Nanobody substitutions against a formaldehyde-activating enzyme

The target is the glutathione-dependent formaldehyde-activating enzyme from Pseudovibrio: MHEISHGECSCGGTHVKLKLHKPLSEYTPRRCSCDYCTQHDGIYLSHPKGELLIEASQPLTEEKQGSQQATILFCPACNDLIAVTCQINNQLKGAVRAPLLQDYPVLPPAQTVSPASLSPEERLNRWDQVWLSVDLKVAQ

The starting nanobody, numbered sequentially along its chain: QLQLVESGGGLVQAGGSLRLSCTASGSAHYMGWFRQGPGKEREFVAVINWKGDRPYYVDSVKGRFTISRDNAKNTLYLQMNSLKSEDTAVYYCAANIRTSILELYWGKGTRVTVSS

Folding the sequences together gives this model.
């Protein structure tokens, strides 16, 4: 059994579909404590067996922060943070910003994490173990 | 599936005003204005959410342009004040529908020329 959760950015130009094998309420989001993520309400949801589809009307704005390993995706019109992604072992992996989800209120309280405690190699290994498979599609 | 028709473009002196309209053939979700100046790529100008209460603008037009929509008329507006020569472009209306976000529909554009 699997469930599809939907979300969108404030302007409606970017939509996300999150496919998980358990009800959304059984997943704990993670809050990044860095200044940048605090400023953008950086609460992320992921699972290694989950799938994230990002559908965008315009190419998303990309920004590198911190270690320069991950790409942060923003809606180009409303500047909402959509997801963080990284190419790992020839596969796009990532975490979706949980507040985008329609059913965000059903999620348990976020667990605070610190990205600064890991080496670059340790970060890639952790992301591979916890992040979603990501497919990004942009309107032609 | 969704048709968009812009109007309101023309020739105006710098400092002047124009109001653009875009009528959609049906209900739209994402709606916005984009523009393409001579020799440039198409760029975002303004977008407004489906409820019509949260506008978003590129920095270069903030305070001068106002986007709005009237969902009863399926019409999007752009009030352009304090126009500058840099605003000279073909202005395009763009929209999607909630069930097909990847299909962004475009109008044919309306030309705005700002003379000094």
């Amino acid at each position: 059994m699997h469930e599809i959760s939907h979300g969108e950015c404030s302007c409606g130009g970017t939509h996300v579909k999150l496919k998980l094998h358990k009800p959304l309420s059984e997943y704990t989001p993670r809050r990044c404590s860095c200044d940048y993520c605090t400023q953008h309400d950086g609460i992320y949801l992921s699972h290694p067996k989950g799938e994230l589809l990002i559908e965008a009307s315009q190419p998303l704005t990309e920004e590198k922060q911190g270690s320069q390993q991950a790409t942060i995706l923003f809606c180009p019109a409303c500047n909402d943070l959509i997801a963080v992604t990284c190419q790992i072992n020839n596969q796009l992996k990532g975490a979706v910003r949980a507040p985008l989800l329609q059913d965000y209120p059903v999620l348990p309280p976020a667990q605070t994490v610190s990205p600064a405690s890991l080496s670059p190699e340790e970060r890639l290994n952790r992301w591979d173990q916890v992040w979603l498979s990501v497919d990004l599609k942009v309107a032609q | 599936q969704l048709q968009l028709v812009e109007s309101g473009g023309g020739l105006v002196q710098a400092g002047g005003s124009l109001r653009l309209s875009c009528t959609a053939s049906g209900s739209a979700h994402y709606m916005g204005w984009f523009r393409q100046g001579p020799g440039k790529e198409r760029e975002f100008v303004a977008v407004i959410n489906w409820k019509g209460d949260r506008p978003y603008y590129v920095d270069s037009v903030k305070g001068r342009f106002t986007i709005s929509r009237d969902n009863a008329k399926n019409t999007l507006y752009l009030q352009m004040n304090s126009l500058k020569s840099e605003d000279t472009a073909v202005y395009y209306c763009a929209a999607n529908i909630r069930t097909s976000i990847l299909e962004l529909y475009w109008g044919k554009g309306t030309r705005v020329t700002v003379s000094s």

Every structure and every effect on binding described here is a computed prediction, not a measurement.

Trial 1. What happens when the nanobody takes Trp50Ser in CDR2 together with Arg98Lys in CDR3? Result: Predicted affinity increases, and this variant becomes the template, the design on which further substitutions are made. Position 50 has no stable target contact either way, and Lys98 gives up the salt bridge from Arg98 to target Glu8. The contacts do not explain the gain, and neither substitution can be credited alone.

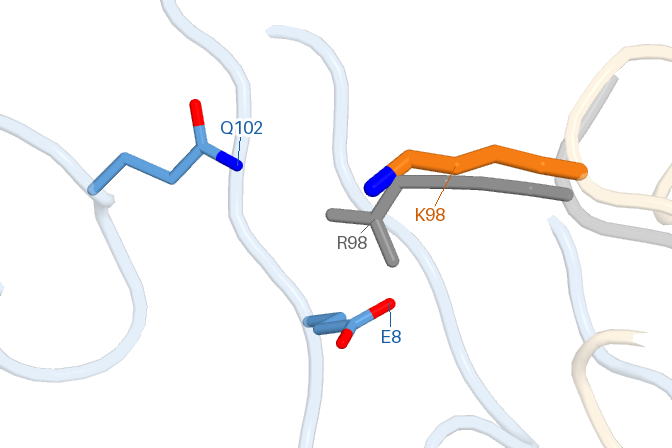
Arg98Lys near target Glu8 and Gln102, with the old side chain gray, the new one orange and target residues blue. Each close-up shows one of several predicted models, with close polar atoms joined by dashes; the discussion ignores those that don't recur across predictions.

Trial 2. What does Tyr56Leu do at the end of CDR2? Result: It is predicted to be strongly deleterious, so Tyr56 stays. The tyrosine rests against target loop residues Ser10, Cys11 and Cys78, whereas the leucine variant cannot be placed reliably on the target. A smaller, branched side chain probably cannot cover this surface as the flat ring does.

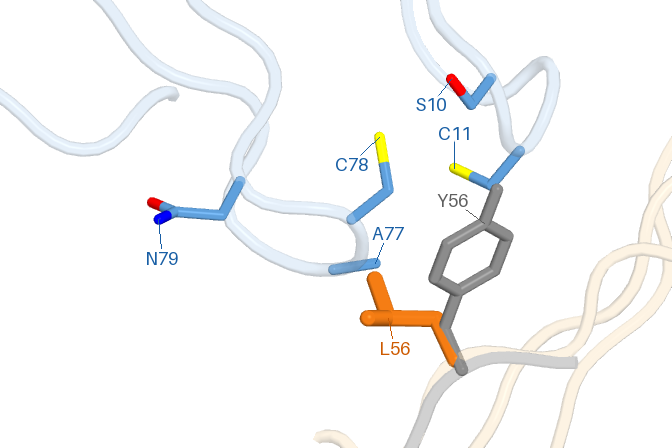
Tyr56Leu overlaid on the template's pose, with target Ser10, Cys11 and Cys78.

Trial 3. How does CDR3 respond to Ile101Pro? Result: The substitution is predicted to be beneficial and joins the template. Ile101 touched only target His15 in the preceding template, while proline meets both His15 and Glu55 on the target's strands. Nanobody Asn96 loses its hydrogen bond to target Ser57, a cost that proline may offset by holding the loop in a suitable shape.

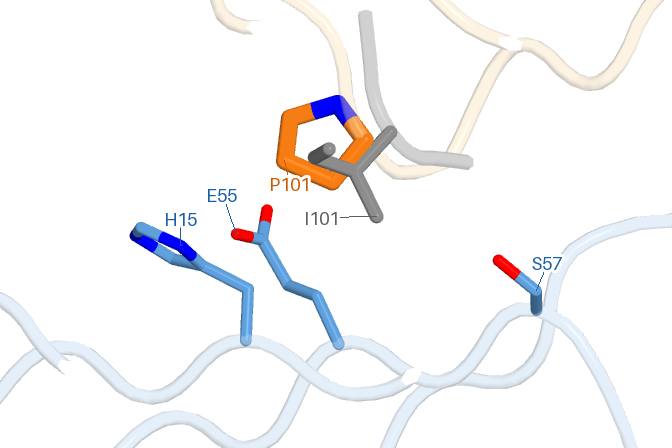
Ile101Pro beside target His15, Glu55 and Ser57.

Trial 4. What if Thr99Glu adds a negative charge to the same loop? Result: The change is predicted to be neutral, and the template keeps Thr99. Neither side chain engages the target consistently, so the charge presumably has little to attract or repel.

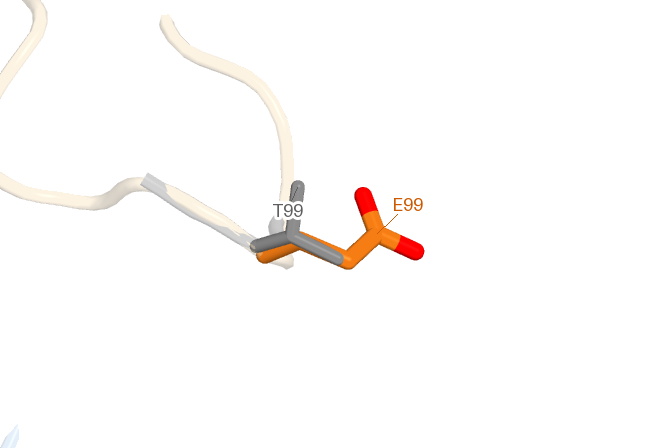
Thr99Glu, with no target residue close enough to draw.

Trial 5. What comes of pairing Tyr56Met with Leu102Trp in CDR3? Result: Predicted affinity decreases sharply, and neither is kept. In the template, Tyr56 covers target Ser10, Cys11 and Cys78, while Leu102 lies against target Glu55, Lys137, Val138 and Ala139. The variant has no dependable binding geometry. The lost ring at 56, the added bulk at 102, or both could be responsible.

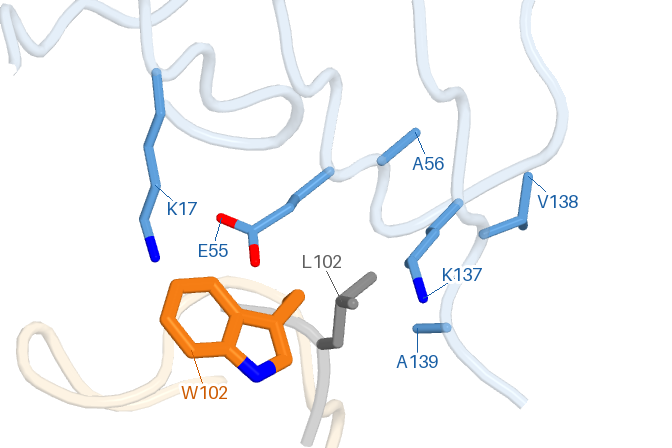
Leu102Trp overlaid on the template's pose, with target Glu55, Lys137, Val138 and Ala139.

Trial 6. How does Pro101Thr, bringing a small polar side chain, compare with the template? Result: It is predicted to be very harmful, so proline remains. Threonine still touches target His15 and Glu55, and nanobody Tyr30 even gains a contact with target Cys11. Contacts therefore do not account for the loss, which may reflect the removal of proline's backbone constraint.

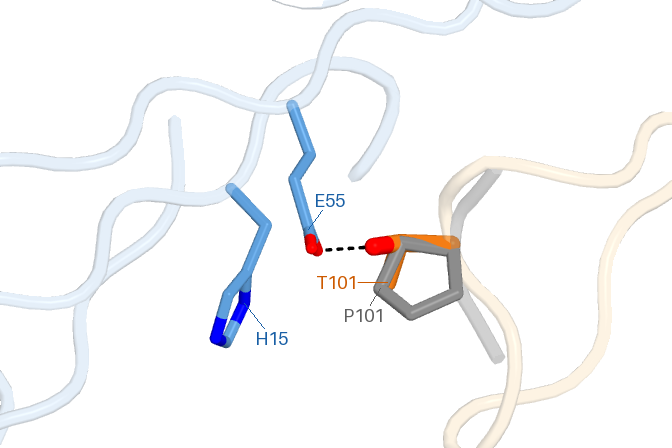
Pro101Thr beside target His15 and Glu55.

Trial 7. And a charged residue at that position, Pro101Glu? Result: Predicted affinity decreases greatly, and the template is unchanged. Where proline sat against target His15 and Glu55, there is now no trustworthy arrangement to inspect. Repulsion from target Glu55 is plausible, but uncharged threonine also fares badly, so losing the proline ring is the simpler shared explanation.

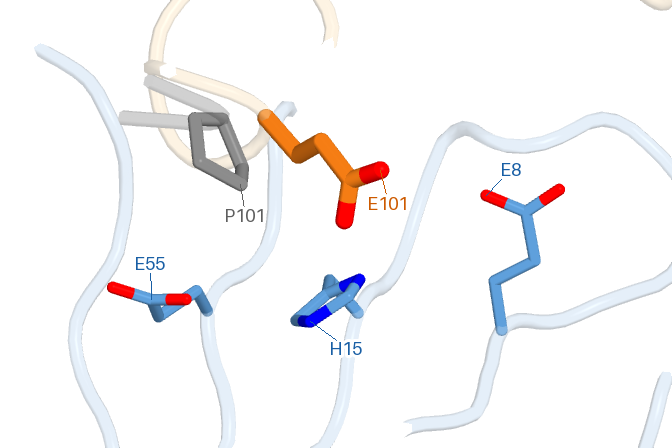
Pro101Glu overlaid on the template's pose, with target Glu8, His15 and Glu55.

Trial 8. What about exchanging the proline in CDR2, through Pro55Gly? Result: This is predicted to be helpful, and Gly55 enters the template. Neither residue holds a lasting contact with the target, and nanobody Asn49 stops touching target Cys11, so the contacts offer no reason for the gain. Glycine's flexibility might let neighbouring Tyr56 settle more comfortably.

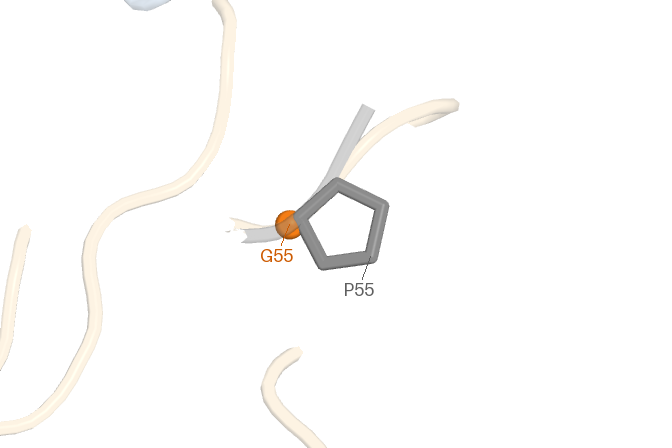
Pro55Gly, with no target residue close enough to draw.

Trial 9. Turning to CDR1, what is the effect of Tyr30Gln? Result: A large decrease in predicted affinity leaves Tyr30 in place. Tyrosine lies over target Gly12, Gly13 and Ser57 and hydrogen-bonds to target Gln58. Glutamine instead touches target Cys11 and Gly12 and hydrogen-bonds to the Cys11 backbone, while nanobody Asn49 regains its contact with that cysteine. These gains apparently cannot replace a ring that spans two target loops.

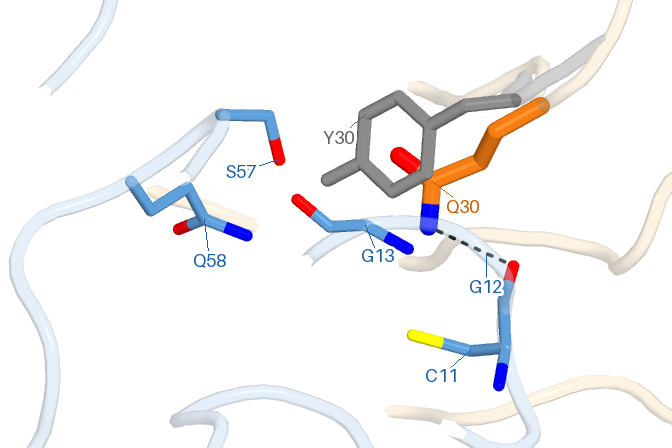
Tyr30Gln among target Cys11, Gly12, Gly13, Ser57 and Gln58.

Trial 10. What if both CDR3 leucines change, as Leu102His and Leu104Val? Result: The pair is predicted to be highly deleterious and is set aside. In the template, Leu102 contacts target Glu55, Lys137 and Val138, and Leu104 reaches target Ala139, but the variant's placement is uncertain. Histidine is more polar and valine shorter, so either could weaken this nonpolar packing.

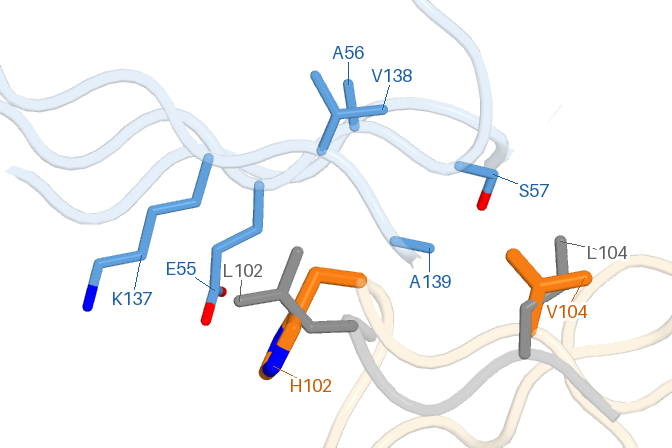
Leu102His and Leu104Val overlaid on the template's pose, with target Glu55, Lys137, Val138 and Ala139.

Trial 11. How does Val47Trp fare at the start of CDR2? Result: Predicted affinity decreases steeply, so valine is retained. Val47 sits against target Cys11, and with tryptophan no convincing bound arrangement emerges. The large indole probably needs more room than this part of the interface offers.

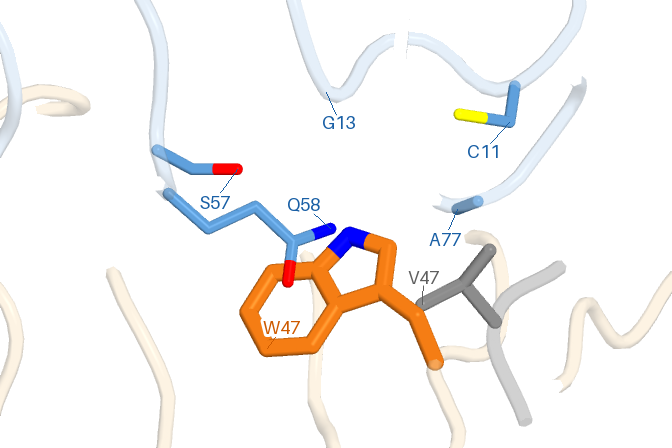
Val47Trp with target Cys11, Gly13, Ser57, Gln58 and Ala77.

Trial 12. What follows from combining Tyr30His with Leu102Ile? Result: Together they are predicted to be very harmful, and neither is carried forward. His30 lies along target Cys11, Gly12 and Gly13, hydrogen-bonding to the backbone of Cys11 and Gly13, but lacks tyrosine's reach to target Ser57 and Gln58. Ile102 trades target Lys137 and Val138 for His15 and Ala139, while keeping target Glu55 and adding a backbone hydrogen bond to it. Nanobody Pro101 loses target Glu55, and nanobody Asn49 regains target Cys11. The extra hydrogen bonds seem a poor exchange for the original packing, though the two substitutions cannot be judged separately.

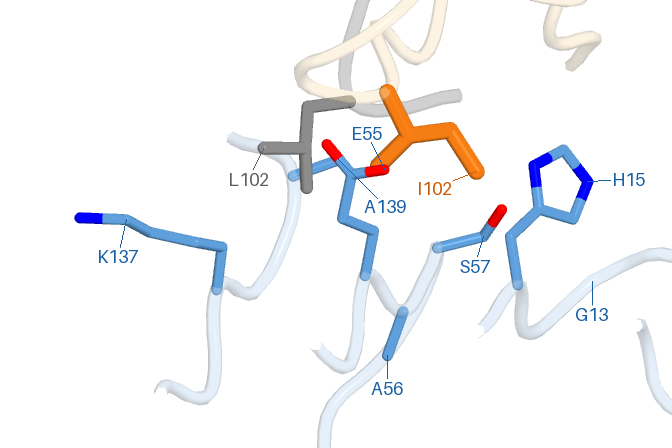
Leu102Ile with target His15, Glu55, Lys137 and Ala139.

Trial 13. What does Lys98Arg, a return to the starting residue, do now? Result: It is predicted to be harmless but no help, and Lys98 stays. Neither residue keeps a target contact here, so the salt bridge to target Glu8 does not return. This hints that Trp50Ser drove the gain in trial 1, although the template has changed since then.

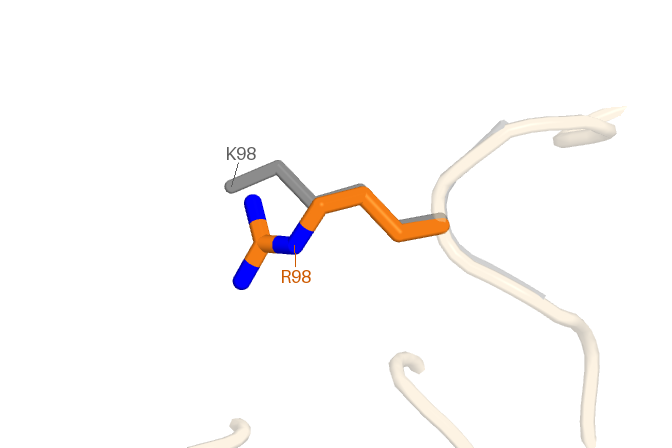
Lys98Arg, with no target residue close enough to draw.

Trial 14. How do Val47Pro and Leu102Phe behave together? Result: They are predicted to be severely deleterious, and the template stands. Pro47 keeps valine's contact with target Cys11 and adds target Ala77, while nanobody Phe44 gains target Pro76. Phe102 stays on target Glu55 but leaves Lys137 and Val138 for target His15, Lys17 and Leu53. Meanwhile nanobody Tyr30 loses target Ser57 and its hydrogen bond to target Gln58, and nanobody Pro101 loses target Glu55. Either substitution may shift the nanobody enough to disturb these other anchors.

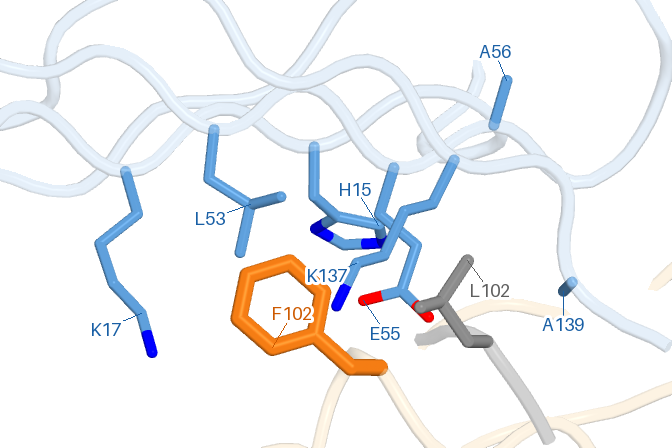
Leu102Phe with target His15, Lys17, Leu53, Glu55 and Lys137.

Trial 15. What does a long, positively charged side chain do in Tyr56Arg? Result: Predicted affinity decreases markedly, and tyrosine is kept. Its packing against target Ser10, Cys11 and Cys78 gives way to a complex too uncertain to interpret. As with leucine, and with methionine in its paired trial, the likely problem is the loss of an aromatic face against this uncharged patch.

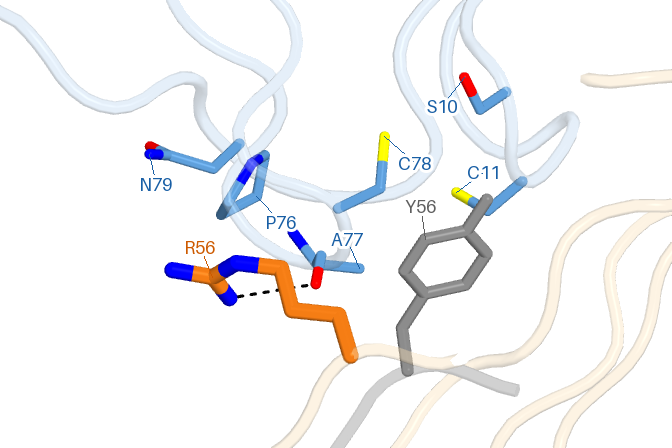
Tyr56Arg with target Ser10, Cys11, Ala77 and Cys78.

The best design of the series carries Trp50Ser, Pro55Gly, Arg98Lys and Ile101Pro, and is predicted to bind far better than the start: QLQLVESGGGLVQAGGSLRLSCTASGSAHYMGWFRQGPGKEREFVAVINSKGDRGYYVDSVKGRFTISRDNAKNTLYLQMNSLKSEDTAVYYCAANIKTSPLELYWGKGTRVTVSS

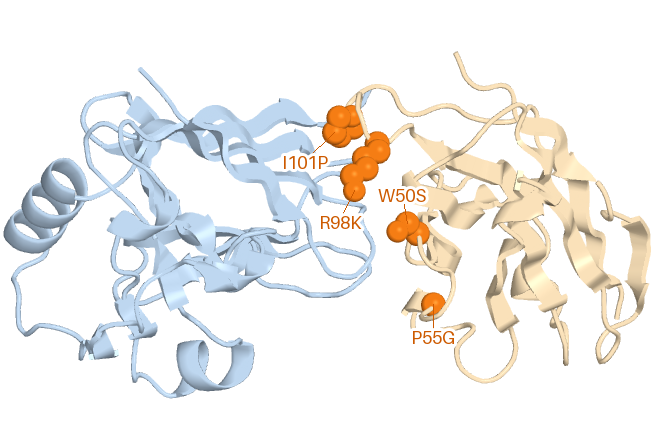
The final complex, with the target pale blue, the nanobody pale orange and side chains that differ from the start as orange spheres.

What, then, does this target want from a binder? The predictions favor two tyrosines against its loops. Nanobody Tyr56 covers target Ser10, Cys11 and Cys78, while nanobody Tyr30 spans target Gly12, Gly13 and Ser57 and hydrogen-bonds to target Gln58. Against the strands, they favor a rigid proline at 101, on target His15 and Glu55, and a leucine at 102, on target Glu55, Lys137 and Val138. A compact valine suits position 47 beside target Cys11, and nanobody Leu104 reaches target Ala139. The case for both leucines is less certain, because they change only in paired trials.

Nanobody His29 hydrogen-bonds to target Glu8, and nanobody Phe34 and Phe44 touch target Gln58 and Ala77 respectively, but no trial tests them. Away from direct contact, the predictions favor glycine at 55 and possibly serine at 50, and they tolerate lysine or arginine at 98 and threonine or glutamate at 99. They argue against replacing either tyrosine or Pro101, against tryptophan's bulk at 47, and against accepting new contacts or hydrogen bonds at the expense of this packing.